Side-chain substitutions in a minibinder against EthD

The starting design was a 91-residue minibinder that rested its second and third helices, and the loop between them, against the EthD protein of Caballeronia cordobensis. All structures and binding outcomes here were computed, not measured.

Target sequence: MKATYVKRIGLLRRKAGMSDQEFLDHWLNVHAELGRKLPKLRRYAVNFVDRTRFPQFGWDGFSELWFDSEEDLIASYGSAEANELMADVPNFTTEIAPLVALEFPVVGI

Starting design: FSSPAERESFLKELRETLAVLAKIRDKLKATGDHKQALADVLRYIIENVTKPRIAAALFKVAGEVLKAGGKLTADEIFEKYKKALEELLKQ

Predicted complex (target, then binder):
């Protein structure tokens, strides 16, 4: 059995009245800088969704955070760094959709 | 709140969260396992909470509980979460 990664995914809806530029600027330059500090974090990606191309999806994007195990994910989110990260979420979002997934790499191990 | 429907959705999640926190409190009373209780709260937030203001408030209290190092009783911990969530209703 191949090793699996645990992935935290958060779908985001932007705060009312934010432009694409304002949303991305905050997400990349403020929020992601907090997120990179999470302990035990293996990889971190931000995915912006163009709603003009995908209007029925209803979300402005999603984050992906990789951990070696669910135990590490939980421990990471109990840190002071996670507290700072999550305190920022209301500053630029109105709704989140939380997911935890097991990742089975098929190509690009 | 931008609408009555948004307020109702927020209140629904707040009530559901309090119910879960009460169950975690009761389990902590029975087991004495503060590490597991904190993990149970964090897992709930990570997997279920959709309102950013609720999530942020819960994480703040979880950080305070962690810093307390097991010195708070289950009832004191629950009251910290409850008070933080009730403060959101004043905003």
């Amino acid at each position: 059995m191949k090793a699996t990664y645990v992935k935290r995914i958060g779908l985001l809806r932007r705060k009312a009245g934010m432009s694409d530029q304002e949303f991305l600027d905050h997400w990349l330059n403020v929020h992601a800088e907090l997120g990179r500090k999470l302990p035990k974090l293996r990889r971190y990606a931000v995915n912006f969704v163009d709603r003009t191309r995908f209007p029925q999806f209803g979300w402005d994007g999603f984050s992906e955070l990789w951990f070696d195990s669910e135990e590490d994910l939980i421990a990471s989110y109990g840190s002071a760094e996670a507290n700072e990260l999550m305190a920022d979420v209301p500053n630029f979002t109105t709704e989140i959709a939380p997911l935890v997934a097991l990742e089975f790499p098929v190509v690009g191990i | 709140f931008s609408s009555p429907a948004e307020r109702e959705s927020f209140l629904k999640e707040l009530r559901e969260t309090l119910a879960v926190l009460a169950k975690i409190r009761d389990k902590l009373k029975a087991t004495g396992d503060h590490k597991q209780a904190l993990a149970d709260v964090l897992r709930y937030i990570i997997e279920n909470v959709t309102k950013p203001r609720i999530a942020a408030a819960l994480f703040k209290v979880a950080g305070e509980v962690l810093k307390a190092g097991g010195k708070l009783t289950a009832d004191e911990i629950f009251e910290k979460y409850k008070k933080a969530l009730e403060e959101l209703l004043k905003q």

On the binder's second helix, Leu42 and Ile46 covered a hydrophobic patch around target Ile74 and Tyr77, while Arg43 paired with target Glu70. In the loop, binder Thr50 and Lys51 held target Glu95 and Ile96. The third helix began with Pro52 beside target Pro90 and continued past target Met86 and Asn83. Each candidate was made from the best design so far and compared with it.

The first candidate put asparagine in place of Leu42, which touched target Ile74, Tyr77 and Gly78, and tyrosine in place of Ile46, which touched target Leu73, Ile74 and Tyr77. The pair badly hurt predicted binding and was dropped. Asn42 only grazed the target, and Tyr46 traded target Tyr77 for Val100. Both added polarity, which probably suited this hydrophobic patch poorly.

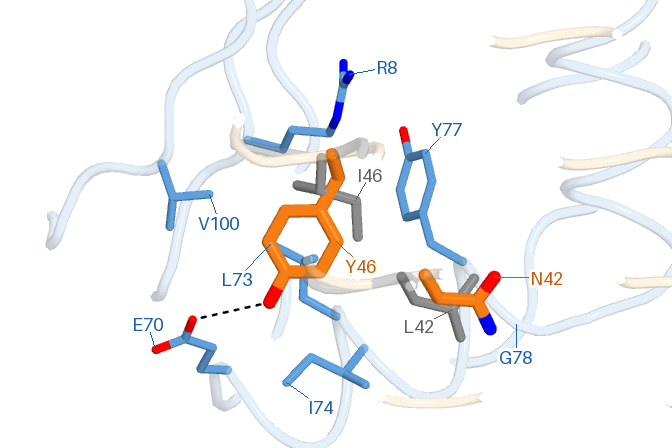
Tyrosine in place of Ile46 and asparagine in place of Leu42 near target Leu73, Ile74 and Tyr77, with old side chains gray, new ones orange and target residues blue. Throughout, dashed lines are the polar contacts of just the one model drawn; the discussion ignores those that don't recur across predictions.

Next came aspartate in place of Glu47, which lay near the like charge of target Glu70, and leucine in place of Gly63, which had no steady contact. This candidate was a stronger predicted binder and became the best design so far. Leu63 met target Ala80 and Asn83, Asp47 brushed target Pro98 and Val100, and binder Ile46 gained a backbone hydrogen bond to target Arg8. Added packing or eased repulsion may have helped in this setting.

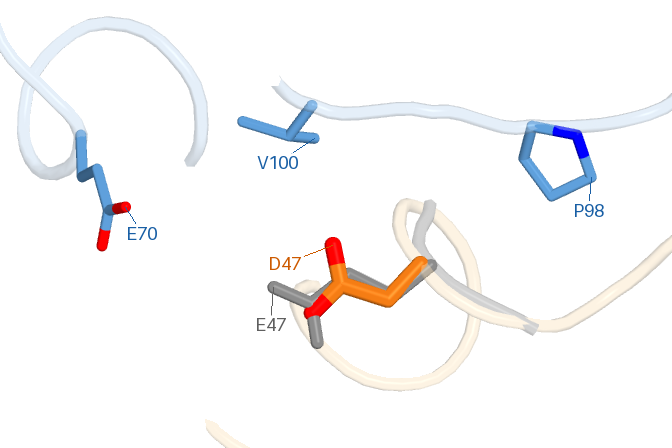
Aspartate in place of Glu47, with target Glu70, Pro98 and Val100.

Methionine was tried in place of Ile46, on the hydrophobic patch, with phenylalanine in place of Leu63, against target Ala80 and Asn83. The variant was modelled as a weaker binder and set aside. Phe63 added target Ser79, but Met46 lost the hydrogen bond to target Arg8. Flexible methionine may have seated the helix less firmly.

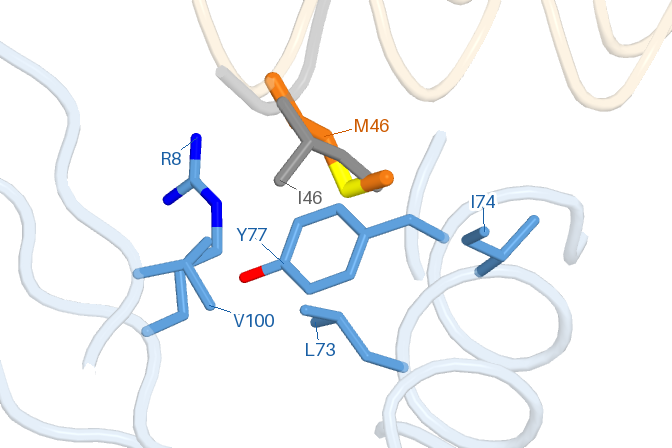
Methionine in place of Ile46, with target Arg8, Leu73, Ile74 and Tyr77.

Isoleucine then went in place of Pro52, which nestled among target Val89, Pro90 and Thr93 through Ile96, and histidine in place of Leu66, which grazed target Gly78. Predicted affinity was severely compromised, and neither was kept. No reliable pose emerged, so contacts could not explain the loss, though proline's compact ring may have suited the start of the helix.

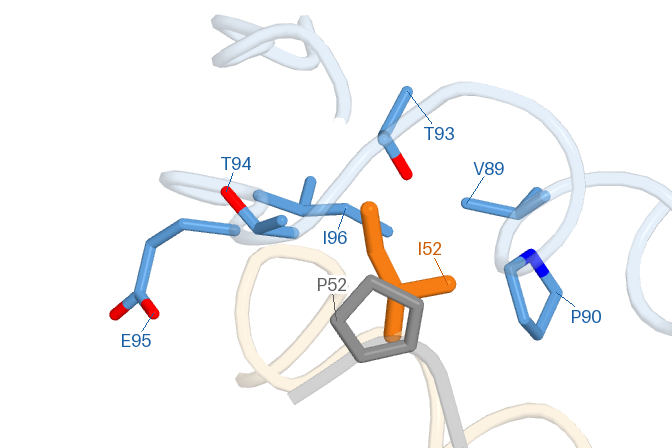
Isoleucine in place of Pro52, laid onto the earlier pose beside target Val89, Pro90 and Thr94.

Another candidate carried leucine in place of Ala56, which touched target Pro90, and tyrosine in place of Leu63, which touched target Ala80 and Asn83. Together they greatly hurt computed binding and were discarded. The binder could not be placed with confidence. One possibility was that leucine needed more room than alanine's site offered.

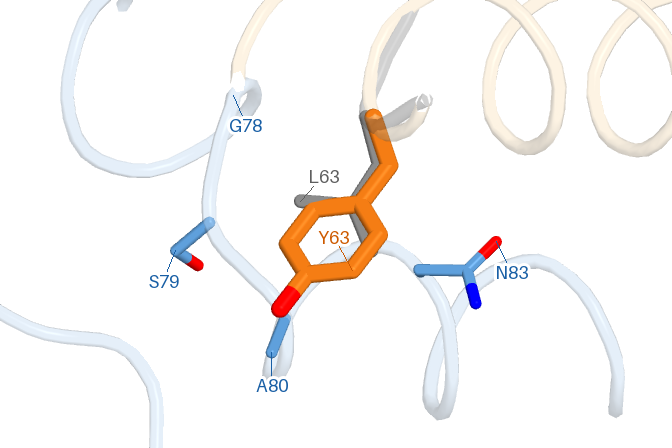
Tyrosine in place of Leu63, laid onto the earlier pose beside target Ser79, Ala80 and Asn83.

Valine in place of Pro52, in its niche by target Pro90, was paired with tyrosine in place of Phe59, which lay on target Tyr77 and Met86. Set against the best design so far, this was a far weaker predicted binder and was dropped. With no dependable pose, the lost proline ring and the added hydroxyl both remained possible causes.

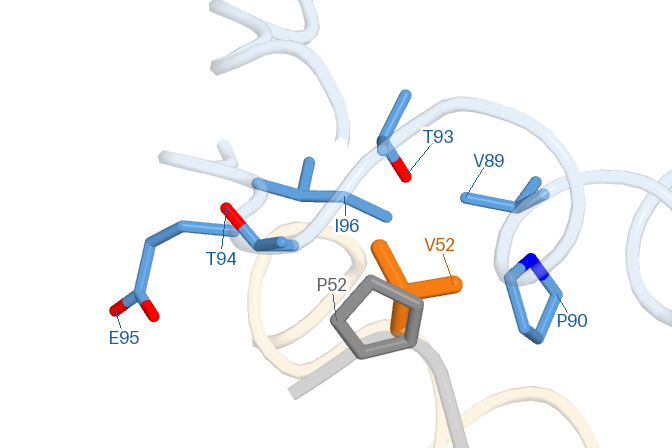
Valine in place of Pro52, laid onto the earlier pose beside target Val89, Pro90 and Ile96.

Arginine in place of Ala39 and lysine in place of Leu66 changed two residues that only brushed target Ile74 and Gly78, respectively. The variant was predicted to bind more strongly, and both substitutions were carried forward. Arg39 lay against target Ile74, and Lys66 hydrogen-bonded to the backbone of target Gly78. Long side chains with polar tips plausibly suited these edges of the interface.

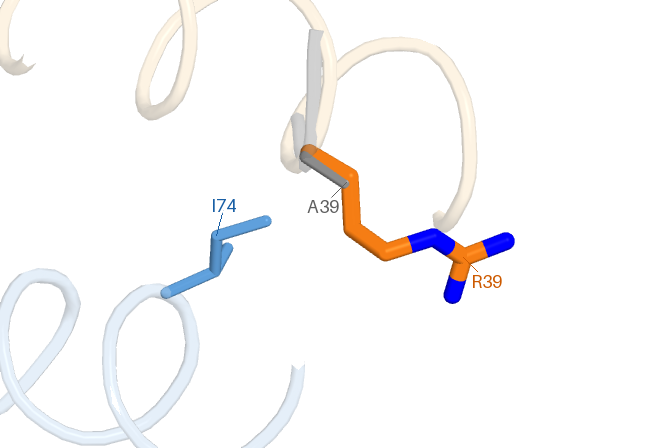
Arginine in place of Ala39, with target Ile74.

Lysine was introduced in place of Arg53, which rested on target Pro90, along with tyrosine in place of Leu63, beside target Ala80 and Asn83. Expected affinity was conserved, and the best design so far stood. Lys53 kept its predecessor's contact, and Tyr63 added target Ser79. Tolerance of tyrosine here suggested that Leu56 had been the difficulty in the earlier pairing.

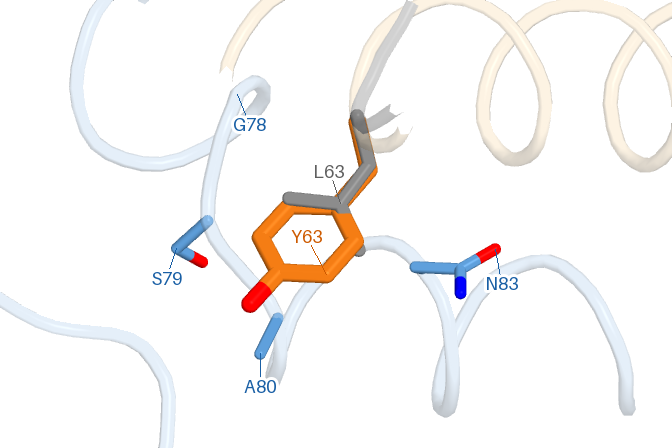
Tyrosine in place of Leu63, with target Ser79, Ala80 and Asn83.

Phenylalanine in place of Arg43, which formed a salt bridge with target Glu70 and touched target Ile74, came with arginine in place of Leu63, on target Ala80 and Asn83. The pair sharply reduced predicted binding and was not kept. Phe43 could not make the salt bridge, Arg63 lost target Asn83, and binder Ile46 lost target Arg8 and Ile74. Removing the charge pair may have loosened the second helix.

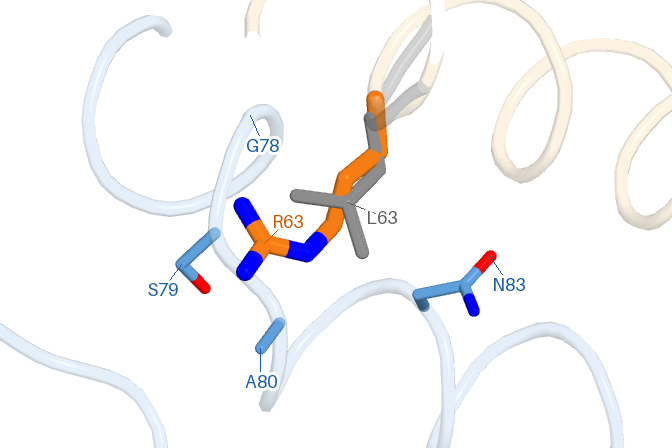
Arginine in place of Leu63, with target Ala80 and Asn83.

Arginine then went in place of both Lys51, which lay against target Glu95 in a salt bridge, and Lys60, which made a backbone hydrogen bond to target Asn83. This candidate was an equivalent binder in the prediction and was not adopted. Both polar links survived, probably explaining the tolerance, although binder Thr50 lost its bond to target Glu95 and binder Ala56 left target Pro90.

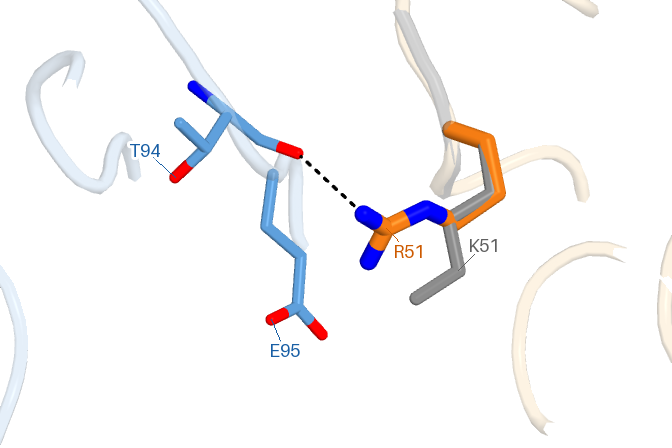
Arginine in place of Lys51, with target Thr94 and Glu95.

Glutamine in place of Arg39, which touched target Ile74, accompanied glutamate in place of Pro52, enclosed by the target's stretch from Val89 to Ile96. The variant was a much weaker modelled binder and was discarded. Gln39 barely reached the target, Glu52 kept only target Pro90 and Thr94, and the binder's loop lost contacts with target Glu95. A negative charge likely fitted poorly in a snug site beside that glutamate.

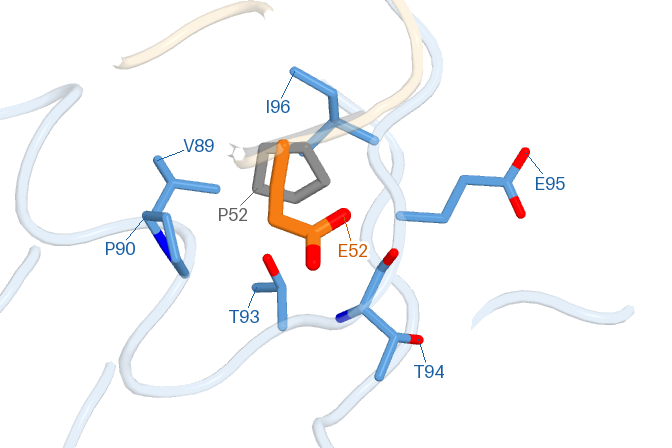
Glutamate in place of Pro52, with target Pro90, Thr94 and Glu95.

Tryptophan was put in place of Pro52, in that same niche, and histidine in place of Lys66, which bonded to the backbone of target Gly78. Computed affinity fell steeply, and the pair was dropped. There was no trustworthy pose to inspect. Every replacement of Pro52 had accompanied a large predicted loss, implicating the proline, although none was tested alone.

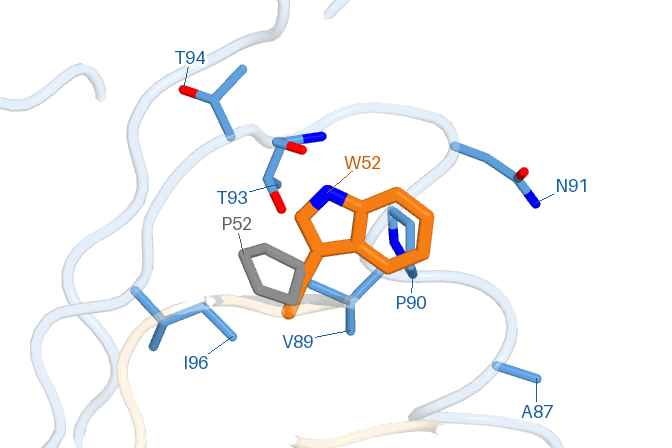
Tryptophan in place of Pro52, laid onto the earlier pose beside target Val89, Pro90 and Thr93.

The next candidate had lysine in place of Arg43, the partner of target Glu70, and threonine in place of Phe59, which covered target Tyr77 and Met86. These helped predicted binding and were carried forward. Lys43 preserved the salt bridge, Thr59 touched target Asn83 and Met86, and binder Leu42 regained a contact with target Tyr77 that it had lost earlier. The smaller threonine may have let the helices settle better, though its effect was not isolated.

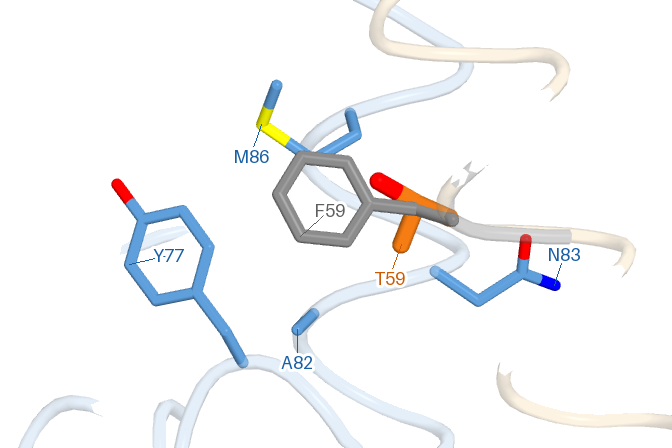
Threonine in place of Phe59, with target Tyr77, Asn83 and Met86.

Phenylalanine was tried in place of both Ile46, on the hydrophobic patch, and Arg53, on target Pro90. Against the best design so far, this was a weaker predicted binder and was set aside. Phe53 still touched target Pro90. Phe46 reached target Val100 but lost target Tyr77 and the hydrogen bond to target Arg8, suggesting that an aromatic ring fitted awkwardly there.

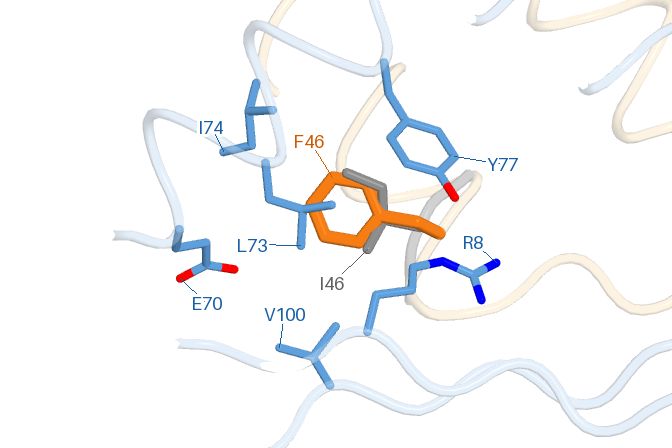
Phenylalanine in place of Ile46, with target Arg8, Tyr77 and Val100.

Isoleucine went in place of Arg39, which by now paired with target Glu71 as well as touching target Ile74, and lysine in place of Asp47, now close to target Glu70. The variant was expected to bind far more weakly and was dropped. Its pose was too uncertain to show why, even though lysine might have seemed a natural partner for the nearby glutamate.

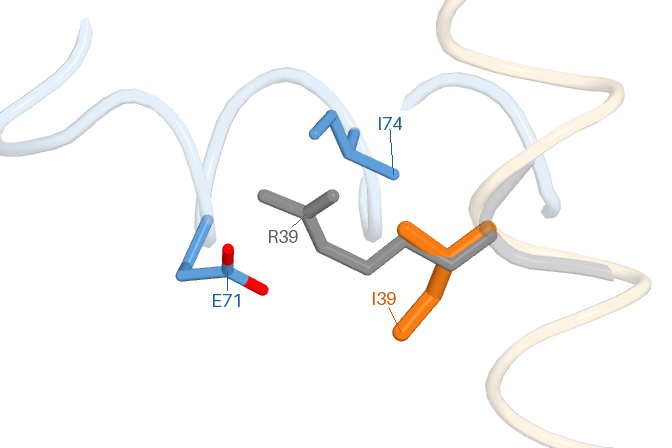
Isoleucine in place of Arg39, laid onto the earlier pose beside target Glu71 and Ile74.

Starting from those same contacts, another candidate had alanine in place of Arg39 and glutamate in place of Asp47, both as in the starting design. Predicted affinity was about the same, and the best design so far remained. Ala39 only grazed target Ile74, and Glu47 stayed near target Glu70. The salt bridge from Arg39 therefore appeared dispensable.

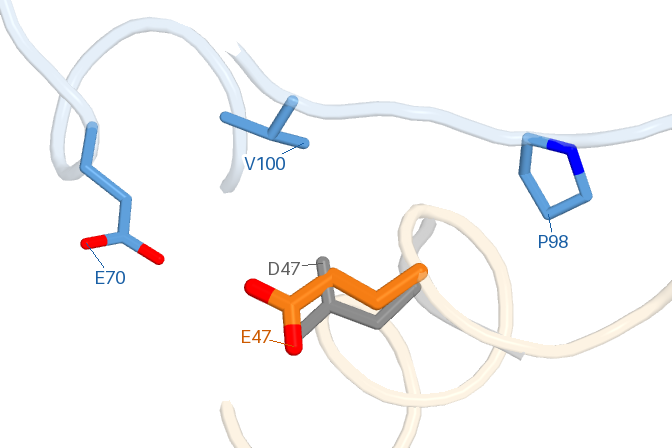
Glutamate in place of Asp47, with target Glu70, Pro98 and Val100.

Leucine in place of Ile46, on the hydrophobic patch, was combined with tyrosine in place of Leu63, against target Ala80 and Asn83. They neither helped nor hurt modelled binding and were not adopted. Leu46 retained the patch and the hydrogen bond to target Arg8, while Tyr63 again added target Ser79. A branched aliphatic side chain seemed to suit binder position 46.

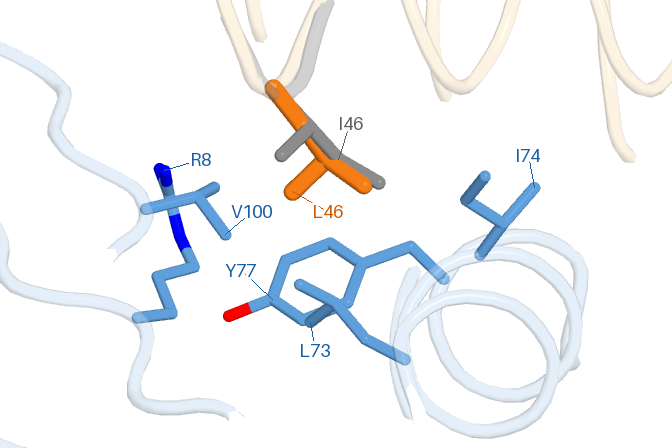
Leucine in place of Ile46, with target Arg8, Leu73, Ile74 and Tyr77.

Glutamate in place of Asp47, near target Glu70, and glycine in place of Leu63, on target Ala80 and Asn83, reversed the first pair carried forward. The candidate was predicted to be an equivalent binder and did not displace the best design so far. Gly63 merely brushed target Gly78, while binder Thr59 gained target Ala82. The pair's earlier benefit may have depended on neighbours that had since changed.

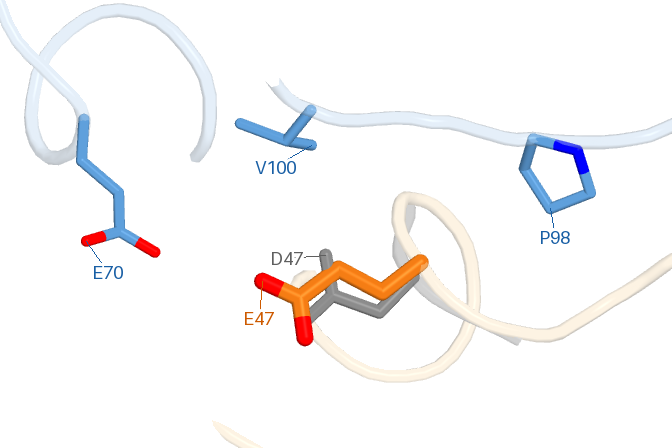
Glutamate in place of Asp47, beside target Glu70, Pro98 and Val100.

The best design overall carried Arg39, Lys43, Asp47, Thr59, Leu63 and Lys66. It was predicted to bind far better than the starting design, with a confidently modelled interface.

Final design: FSSPAERESFLKELRETLAVLAKIRDKLKATGDHKQALRDVLKYIIDNVTKPRIAAALTKVALEVKKAGGKLTADEIFEKYKKALEELLKQ

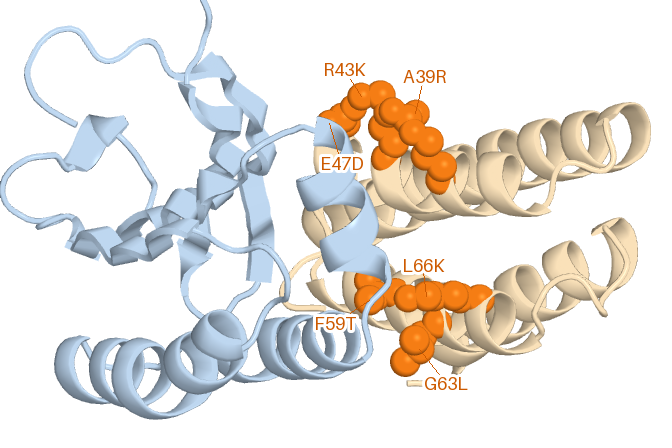
The whole final complex, with the target pale blue, the binder pale orange and side chains that differ from the start as orange spheres.

The predictions favored a binder with proline at position 52, fitted against target Val89, Pro90 and Thr93 through Ile96, next to a loop with Thr50 and a positive residue at 51 to hold target Glu95. On the second helix they favored leucine at 42 and isoleucine or leucine at 46 over the patch around target Ile74 and Tyr77, with lysine or arginine at 43 facing target Glu70. On the third they favored small residues, alanine at 56 and threonine at 59, and a lysine at 66 reaching the backbone of target Gly78. Binder position 39 accepted arginine or alanine, 47 either acidic residue, and 63 leucine, tyrosine or glycine.

Because substitutions came in pairs, the cautions were inferences too. The predictions argued most consistently against replacing Pro52, and also against a polar residue at 42, aromatics or methionine at 46, added bulk at 56, loss of the positive charge at 43, and isoleucine at 39 combined with lysine at 47.